# Designing a minibinder against a DUF4194 domain protein

The target was a DUF4194 domain-containing protein from an unclassified member of the Bacteroidota. Its binding site was a broad surface of helices and loops, with hydrophobic patches set among charged side chains.

The target sequence, possibly one domain of the full protein: MEKIKYTDLLDYILLVLKIVRDRKPKFFVSLVSLMRVFNYNTSFGEIQEIGKYLETRGWINAIFILGDVRIQLTTSGVIYIEEKHIEIKEKYDKFIIEFRKEKTEEQLLVDVFSEQDTNEAKKPIFELIEKALVKMKEKGIDLDFTKDLEVIKVEVSKNFPDLRLIGIKLNRLASIPFLTTEITELKYYFSTPDSEIFS

The starting minibinder, 83 residues with three helices: SSSPYLSARHLERLFEQFPVFEVLSADDDDDEDDEDVVAAREAGEEAFDVALDNPDDEAAVNRAILRAGYQLLRRYQRRRARR

Structure prediction before any mutation:
């Protein structure tokens, strides 16, 4: 990957700060971490100089601490970004595509699901399944519904679960009143945000 | 309380994962927003909001990111099936 142009780097920093400010105007962002996100391999001394430059231009507020520079966009920085927003966003989108261009969509998804933190995030799903299985055993419920939960368990253990199959099984299980809590929470992981029902 | 701060770990995960969402959405050639693209984008934005609202709650952030990942995967699986 070609090294990012210095002036583009500064614009990308400000664009990210604009995205954060639009949602939470008082939040600060780690400049060291942004350099890692942009794959900009540099010294901490240069990171401090970047922070000082952007602060001197009046575009950011900066807090210099041991090992980091915490930054947030100012009103002047907002004006700068808004005047150039389309140009900067087009460059940023193109940069991100080029930064990731050697990976297919499938490879990007494999990376997401192979991360340790993603696998740790699956633990609550397995706990919900086990809780539901215990409830079914206590109630003496039909083996067909037990098999539905086992199918979901097997699929979730995969990097690429069959999400259609999980949805079908969850819809069947949703008719069981004493599992309402567990099934509702499981659906959170696999449903759309606007509560659209699987069909 | 003190000035809110997005942790380095959450920042790295969100902006790495968030660019993945943007790339996947930008490459869609559909004329209108399709259900799966909208769901994936909204789940990614929710993960971002969760991290900003709950900077110290690793479990909540990880849960939201996993959910966003499943929406991206659904979009991918459906696109492959539609060829």

Each trial mutated the current lead, meaning the top-ranked design at that point, and was compared with it. All structures and outcomes were computational predictions, and none was confirmed by experiment.

## The N-terminal loop, helix 1 and helix 3

Trial 1 changed Y to W at position 5 and R to Y at position 63, and ranked far worse. Binder Y5 had rested against target F28, S30 and R70 and hydrogen-bonded to D68, while binder R63 had lain against target Y188 and Y189. The variant could not be placed reliably on the target. Tryptophan may have fitted the tyrosine's niche poorly, but neither mutation was tested alone.

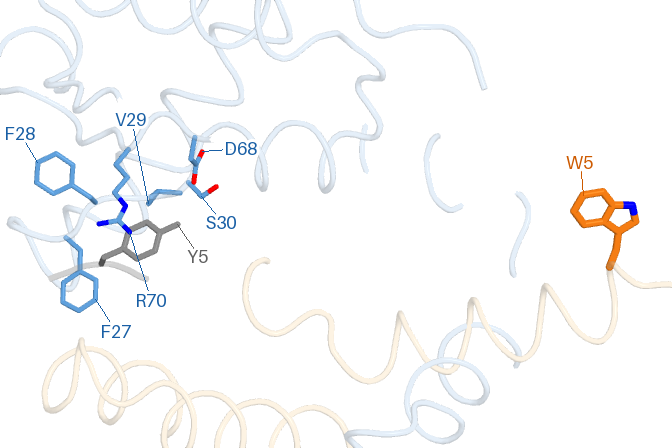
Y to W at position 5, overlaid on the earlier pose, with the old side chain gray, the new one orange, and target residues including F28, D68 and R70 blue. The close-ups each come from a single predicted structure, whose polar contacts are dashed; a bond that most other predictions lack is treated as absent in the text.

In trial 2, L to K at position 11 with R to I at position 75 was predicted to impair binding severely. Binder L11 had touched target V29, S30 and S33, whereas binder R75 had no consistent partner. No dependable complex emerged. A plausible inference is that lysine brought a charge into a spot suited to a nonpolar side chain.

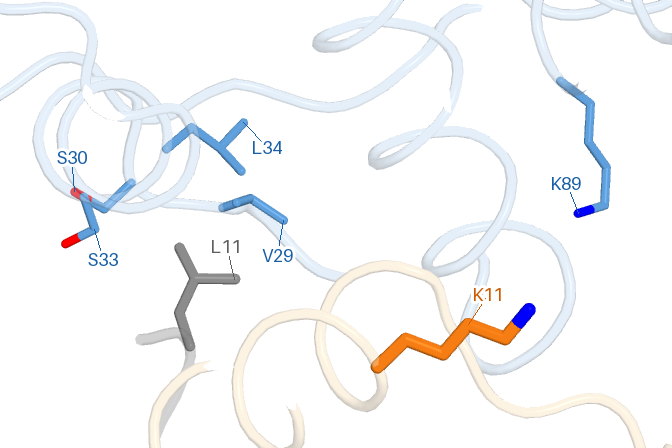
L to K at position 11, overlaid on the earlier pose near target V29, S30, S33 and L34.

Trial 3, P to R at position 19, was computed to be favorable and gave the new current lead. In helix 1, the proline had contacted only target I96. Arginine kept that contact, reached target F99 and hydrogen-bonded to the backbone of V37. Its long stem and polar tip probably both suited this patch, and removing a proline may also have steadied the helix.

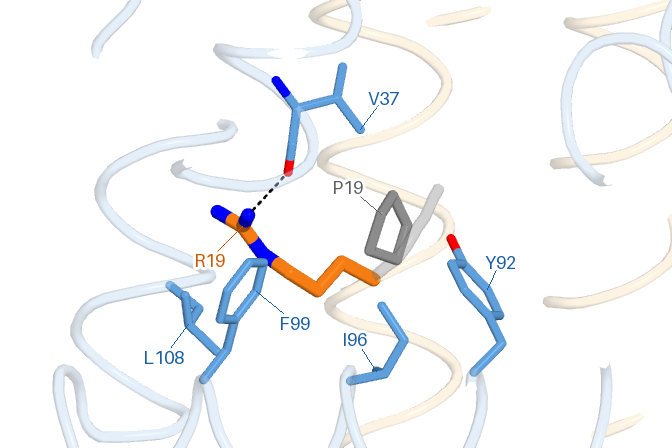
P to R at position 19, with target V37, Y92, I96 and F99.

## Helix 2 and the surrounding contacts

Trial 4 combined L to N at position 52 with Q to L at position 77 and was predicted to be very harmful. Binder L52 had nestled against target R23, K24 and F27, and binder Q77 had hydrogen-bonded to the backbone of target P161 and L163. The variant's placement was too uncertain to interpret. Asparagine offers little nonpolar surface and a leucine side chain cannot hydrogen-bond, so either change could have been costly.

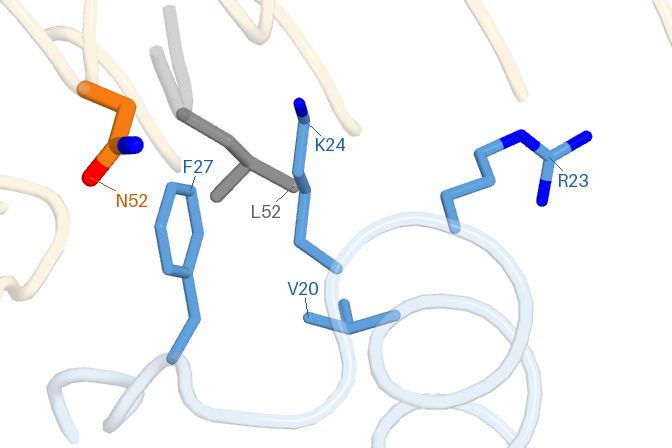
L to N at position 52, with target V20, R23, K24 and F27.

Trial 5 made E to Y at position 35, E to D at position 45 and L to M at position 73, and ranked about the same. Tyrosine removed a negative charge near target D194 and touched P193 and E196, while aspartate formed a salt bridge with target R23. Methionine retained leucine's contacts with target F113, F160 and L163, as might be expected of a similar hydrophobic residue. None was carried forward.

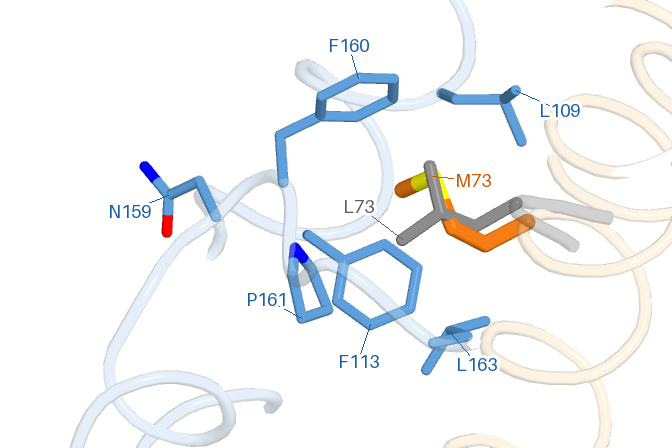
L to M at position 73, among target L109, F113, F160 and L163.

In trial 6, P to V at position 4, E to N at position 12 and E to R at position 35 were predicted to be harmless, and were not retained. Valine preserved the backbone hydrogen bond to target F28, and arginine found no lasting partner. Asparagine gave up a salt bridge to target R36 and a hydrogen bond to S33, suggesting that those links were dispensable.

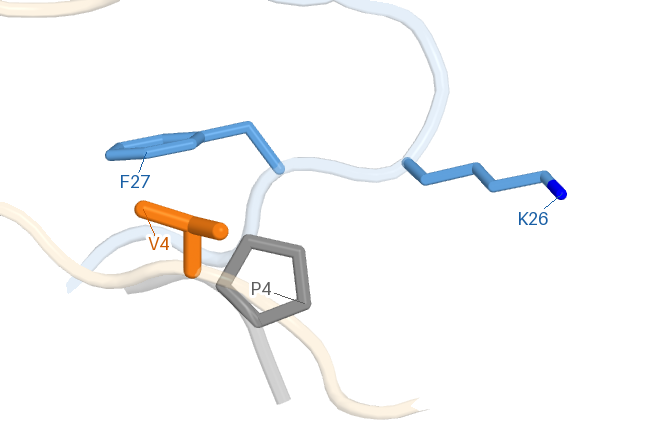
P to V at position 4, beside target K26 and F27.

Trial 7, F to L at position 48 with A to V at position 64, ranked better, and both mutations entered the current lead. Phenylalanine had contacted target I19, V20 and R23, but leucine reached only R23. Valine, like alanine, merely grazed target Y188. Although binder N62 gained a contact with target A121, the contacts did not clearly explain the improvement.

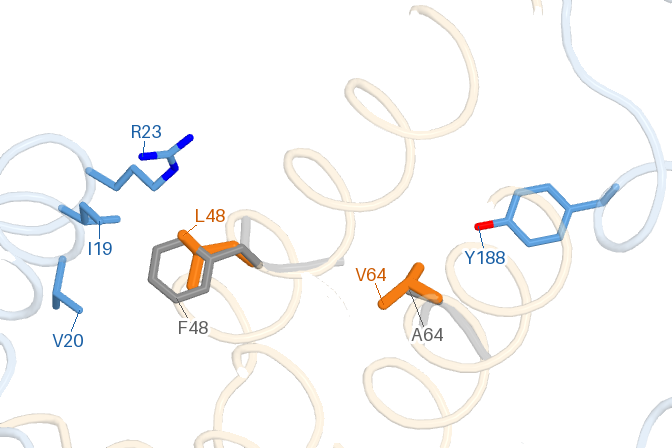
F to L at position 48 and A to V at position 64, with target I19, V20, R23 and Y188.

## Helix 3 and the binder's N-terminal end

Trial 8 changed only Q to Y at position 71 and was computed to be strongly unfavorable. The glutamine had sat against target T192, and with tyrosine no trustworthy binding arrangement was found. The likely reason is that an aromatic ring was too bulky so close to this target loop.

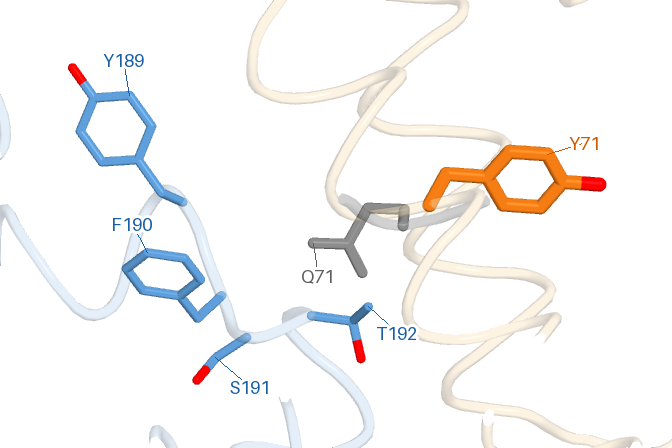
Q to Y at position 71, overlaid on the earlier pose beside target Y189, F190, S191 and T192.

Trial 9 introduced P to Y at position 4, R to Y at position 79 and R to N at position 80, and ranked roughly level with the current lead, which stayed. Binder Y4 touched target K26 instead of F27 and kept the backbone bond to F28. Neither replacement in helix 3 engaged the target, so the salt bridge from binder R79 to target E105 appeared to matter little.

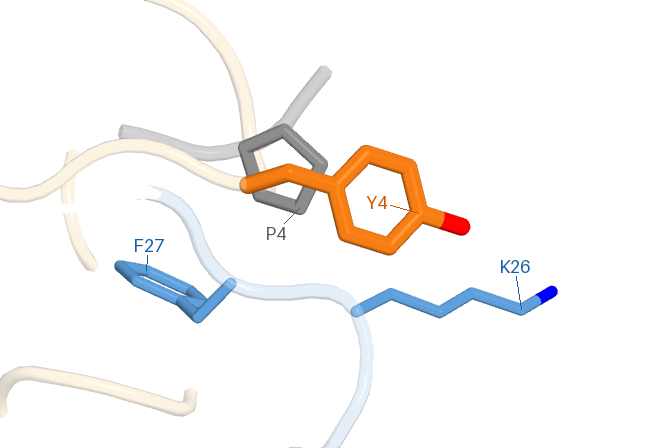
P to Y at position 4, beside target K26 and F27.

R to K at position 67, in trial 10, was predicted to be harmless but was not adopted. Lysine lost arginine's hydrogen bonds to the backbone of target Y188 and S191, yet still lay along Y188 and Y189. The long aliphatic stem common to both residues may have been the useful part.

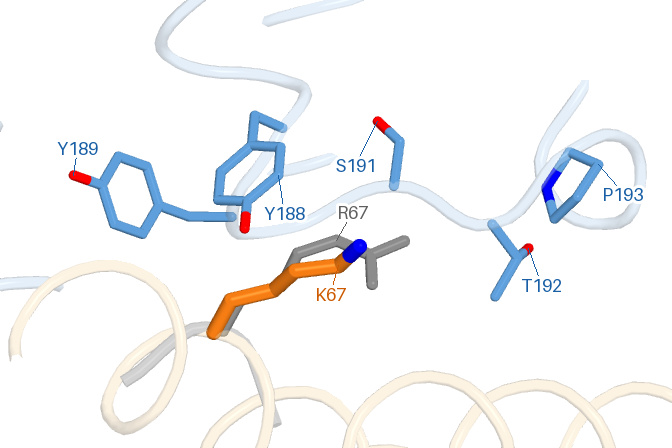
R to K at position 67, with target Y188, Y189 and S191.

Trial 11 paired L to M at position 6 with A to D at position 8 and was computed to be neutral, leaving the current lead in place. Methionine took over leucine's contact with target F27. Where alanine had only brushed target S33, aspartate hydrogen-bonded to S30 and S33 and formed a salt bridge with R70. Repulsion from nearby target D68 may have offset those gains.

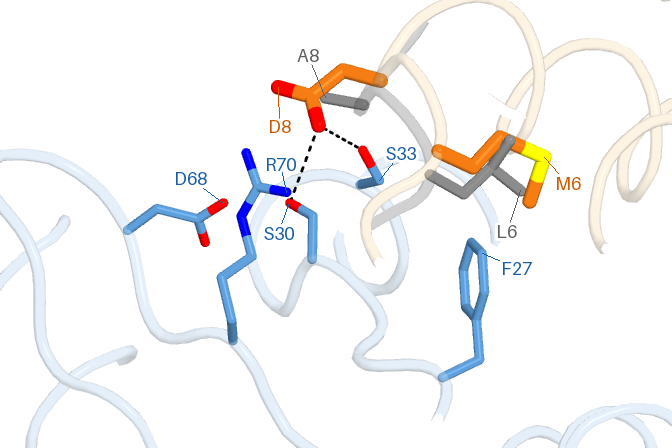
A to D at position 8 and L to M at position 6, with target F27, S30, S33, D68 and R70.

In trial 12, R to L at position 74, Y to F at position 76 and R to N at position 79 ranked far worse. Leucine made nonpolar contacts but lost arginine's hydrogen bonds to target T192 and the F190 backbone. Phenylalanine stayed against target E105, E106 and L109 but no longer reached F160. The salt bridge to target E105 also vanished, but that loss had been tolerated in trial 9, making binder positions 74 and 76 the likelier causes.

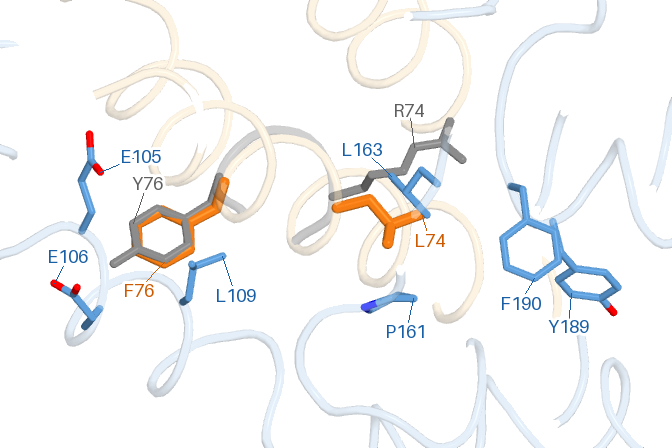
R to L at position 74 and Y to F at position 76, with the old binder overlaid on the new pose near target E106, L109, L163 and F190.

## Charged and nonpolar contacts across the helices

Trial 13 brought A to F at position 8, L to H at position 24 and A to L at position 39, which together were predicted to impair binding greatly. Phenylalanine reached target S33 and R36, and histidine added target L108 to the existing E105 contact. However, binder L39 lost alanine's contact with target T192, and binder R19 and V20 parted from target I96 and L109, respectively. The new side chains may have shifted how the helices sat.

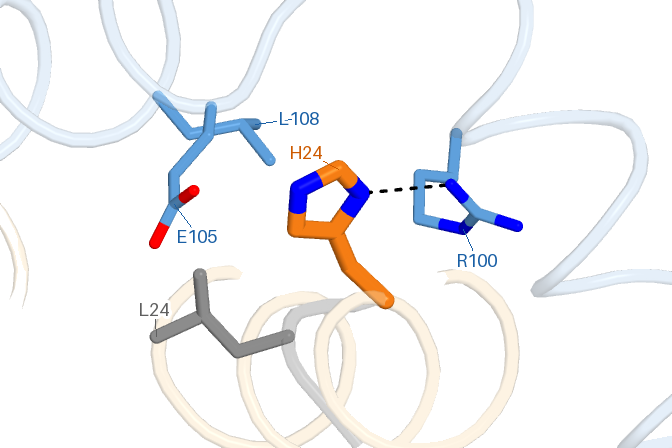
L to H at position 24, with target R100, E105 and L108.

Trial 14 tested R to A at position 9, L to F at position 11 and D to L at position 49; the set ranked about the same and was dropped. Alanine and leucine gave up salt bridges to target D117 and R23, although binder R13 picked up the former. Phenylalanine kept target V29 and L34 and added S33 and V37, consistent with a preference for nonpolar residues there.

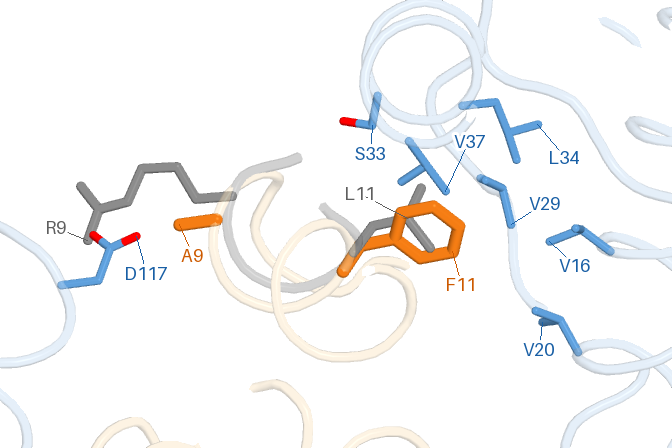
L to F at position 11 and R to A at position 9, with target V29, S33, L34, V37 and D117.

In trial 15, L to M at position 73, R to Y at position 74 and Q to V at position 77 were computed to be unfavorable. Methionine lost target F160 and L163, though the same mutation had been tolerated in trial 5. Tyrosine traded a hydrogen bond to the target F190 backbone for one to D194, and valine lost the bonds to the backbone of target P161 and L163. Those missing backbone links were a plausible cause.

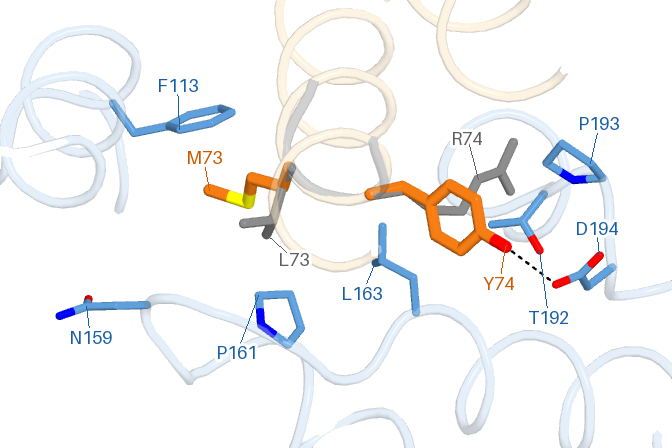
L to M at position 73 and R to Y at position 74, with target F113, P161, L163 and D194.

Trial 16 made P to I at position 4, N to D at position 62 and Q to N at position 71, a set predicted to improve binding that became the current lead. Isoleucine kept proline's interactions and added packing against target F28, while aspartate remained against target A121. Asparagine, far smaller than the tyrosine of trial 8, replaced glutamine's contact with target T192 by a hydrogen bond to the S191 backbone. No single mutation could be credited.

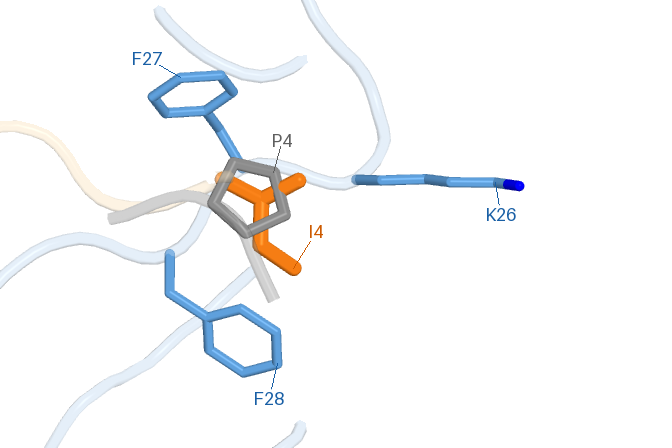
P to I at position 4, with target K26, F27 and F28.

Trial 17, with R to E at position 9, E to M at position 22 and Q to V at position 77, ranked worse. Methionine relieved a like-charge pairing with target D93, but the new glutamate created one with target D117. Valine again lost the bonds to the backbone of target P161 and L163. Every replacement of binder Q77 accompanied a decline, suggesting that it mattered, although it was never mutated alone.

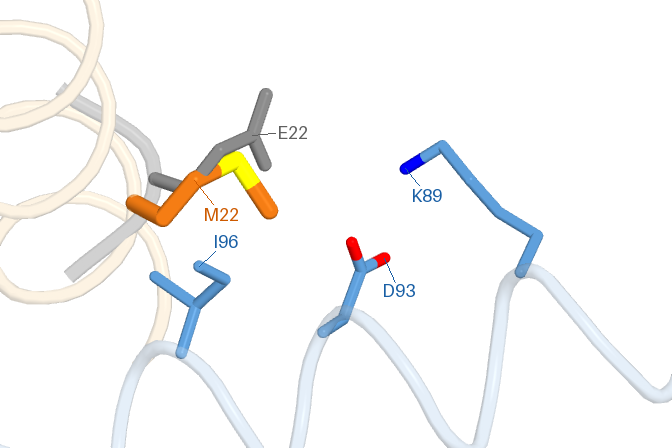
E to M at position 22, with target K89, D93 and I96.

## The whole interface

The design from trial 16 was the best overall and ranked far better than the start. It carried P to I at position 4, P to R at position 19, F to L at position 48, N to D at position 62, A to V at position 64 and Q to N at position 71.

Its sequence: SSSIYLSARHLERLFEQFRVFEVLSADDDDDEDDEDVVAAREAGEEALDVALDNPDDEAAVDRVILRAGYNLLRRYQRRRARR

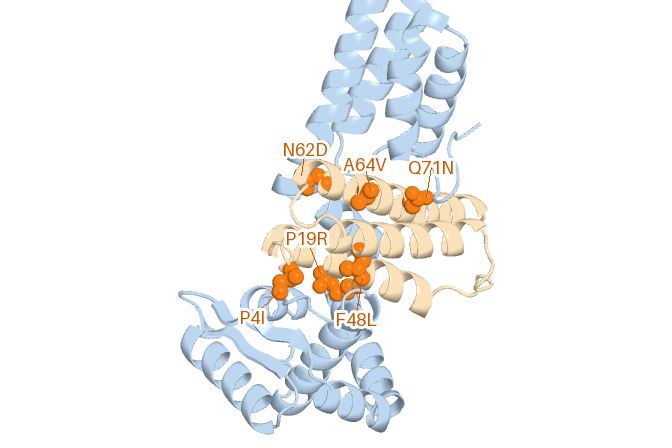
The final complex, with the target pale blue, the binder pale orange and side chains that differ from the start as orange spheres.

The predictions favored a binder that covered the target's hydrophobic patches and hydrogen-bonded to its exposed backbone. In the confidently modelled final complex, binder L66, Y70, L73 and Y76 covered a surface including target L109, F113, F160, L163 and Y189. Nonpolar binder residues I4, L11, F15 and L52 met the region around target F27, V29 and V37. Some of these positions were never varied, so their roles rested on the modelled structure alone.

Among polar residues, the clearest preference was for arginine at binder position 19, reaching the backbone of target V37. The predictions also favored designs with an amide at position 71, arginine at 74 and glutamine at 77, all directed at target loop backbones. Several salt bridges, by contrast, came and went with little computed effect.

The change most clearly disfavored was a bulky aromatic residue at binder position 71. Combined mutations also argued, less firmly, against a charge at position 11, a small polar residue at 52 and nonpolar replacements at 74 or 77.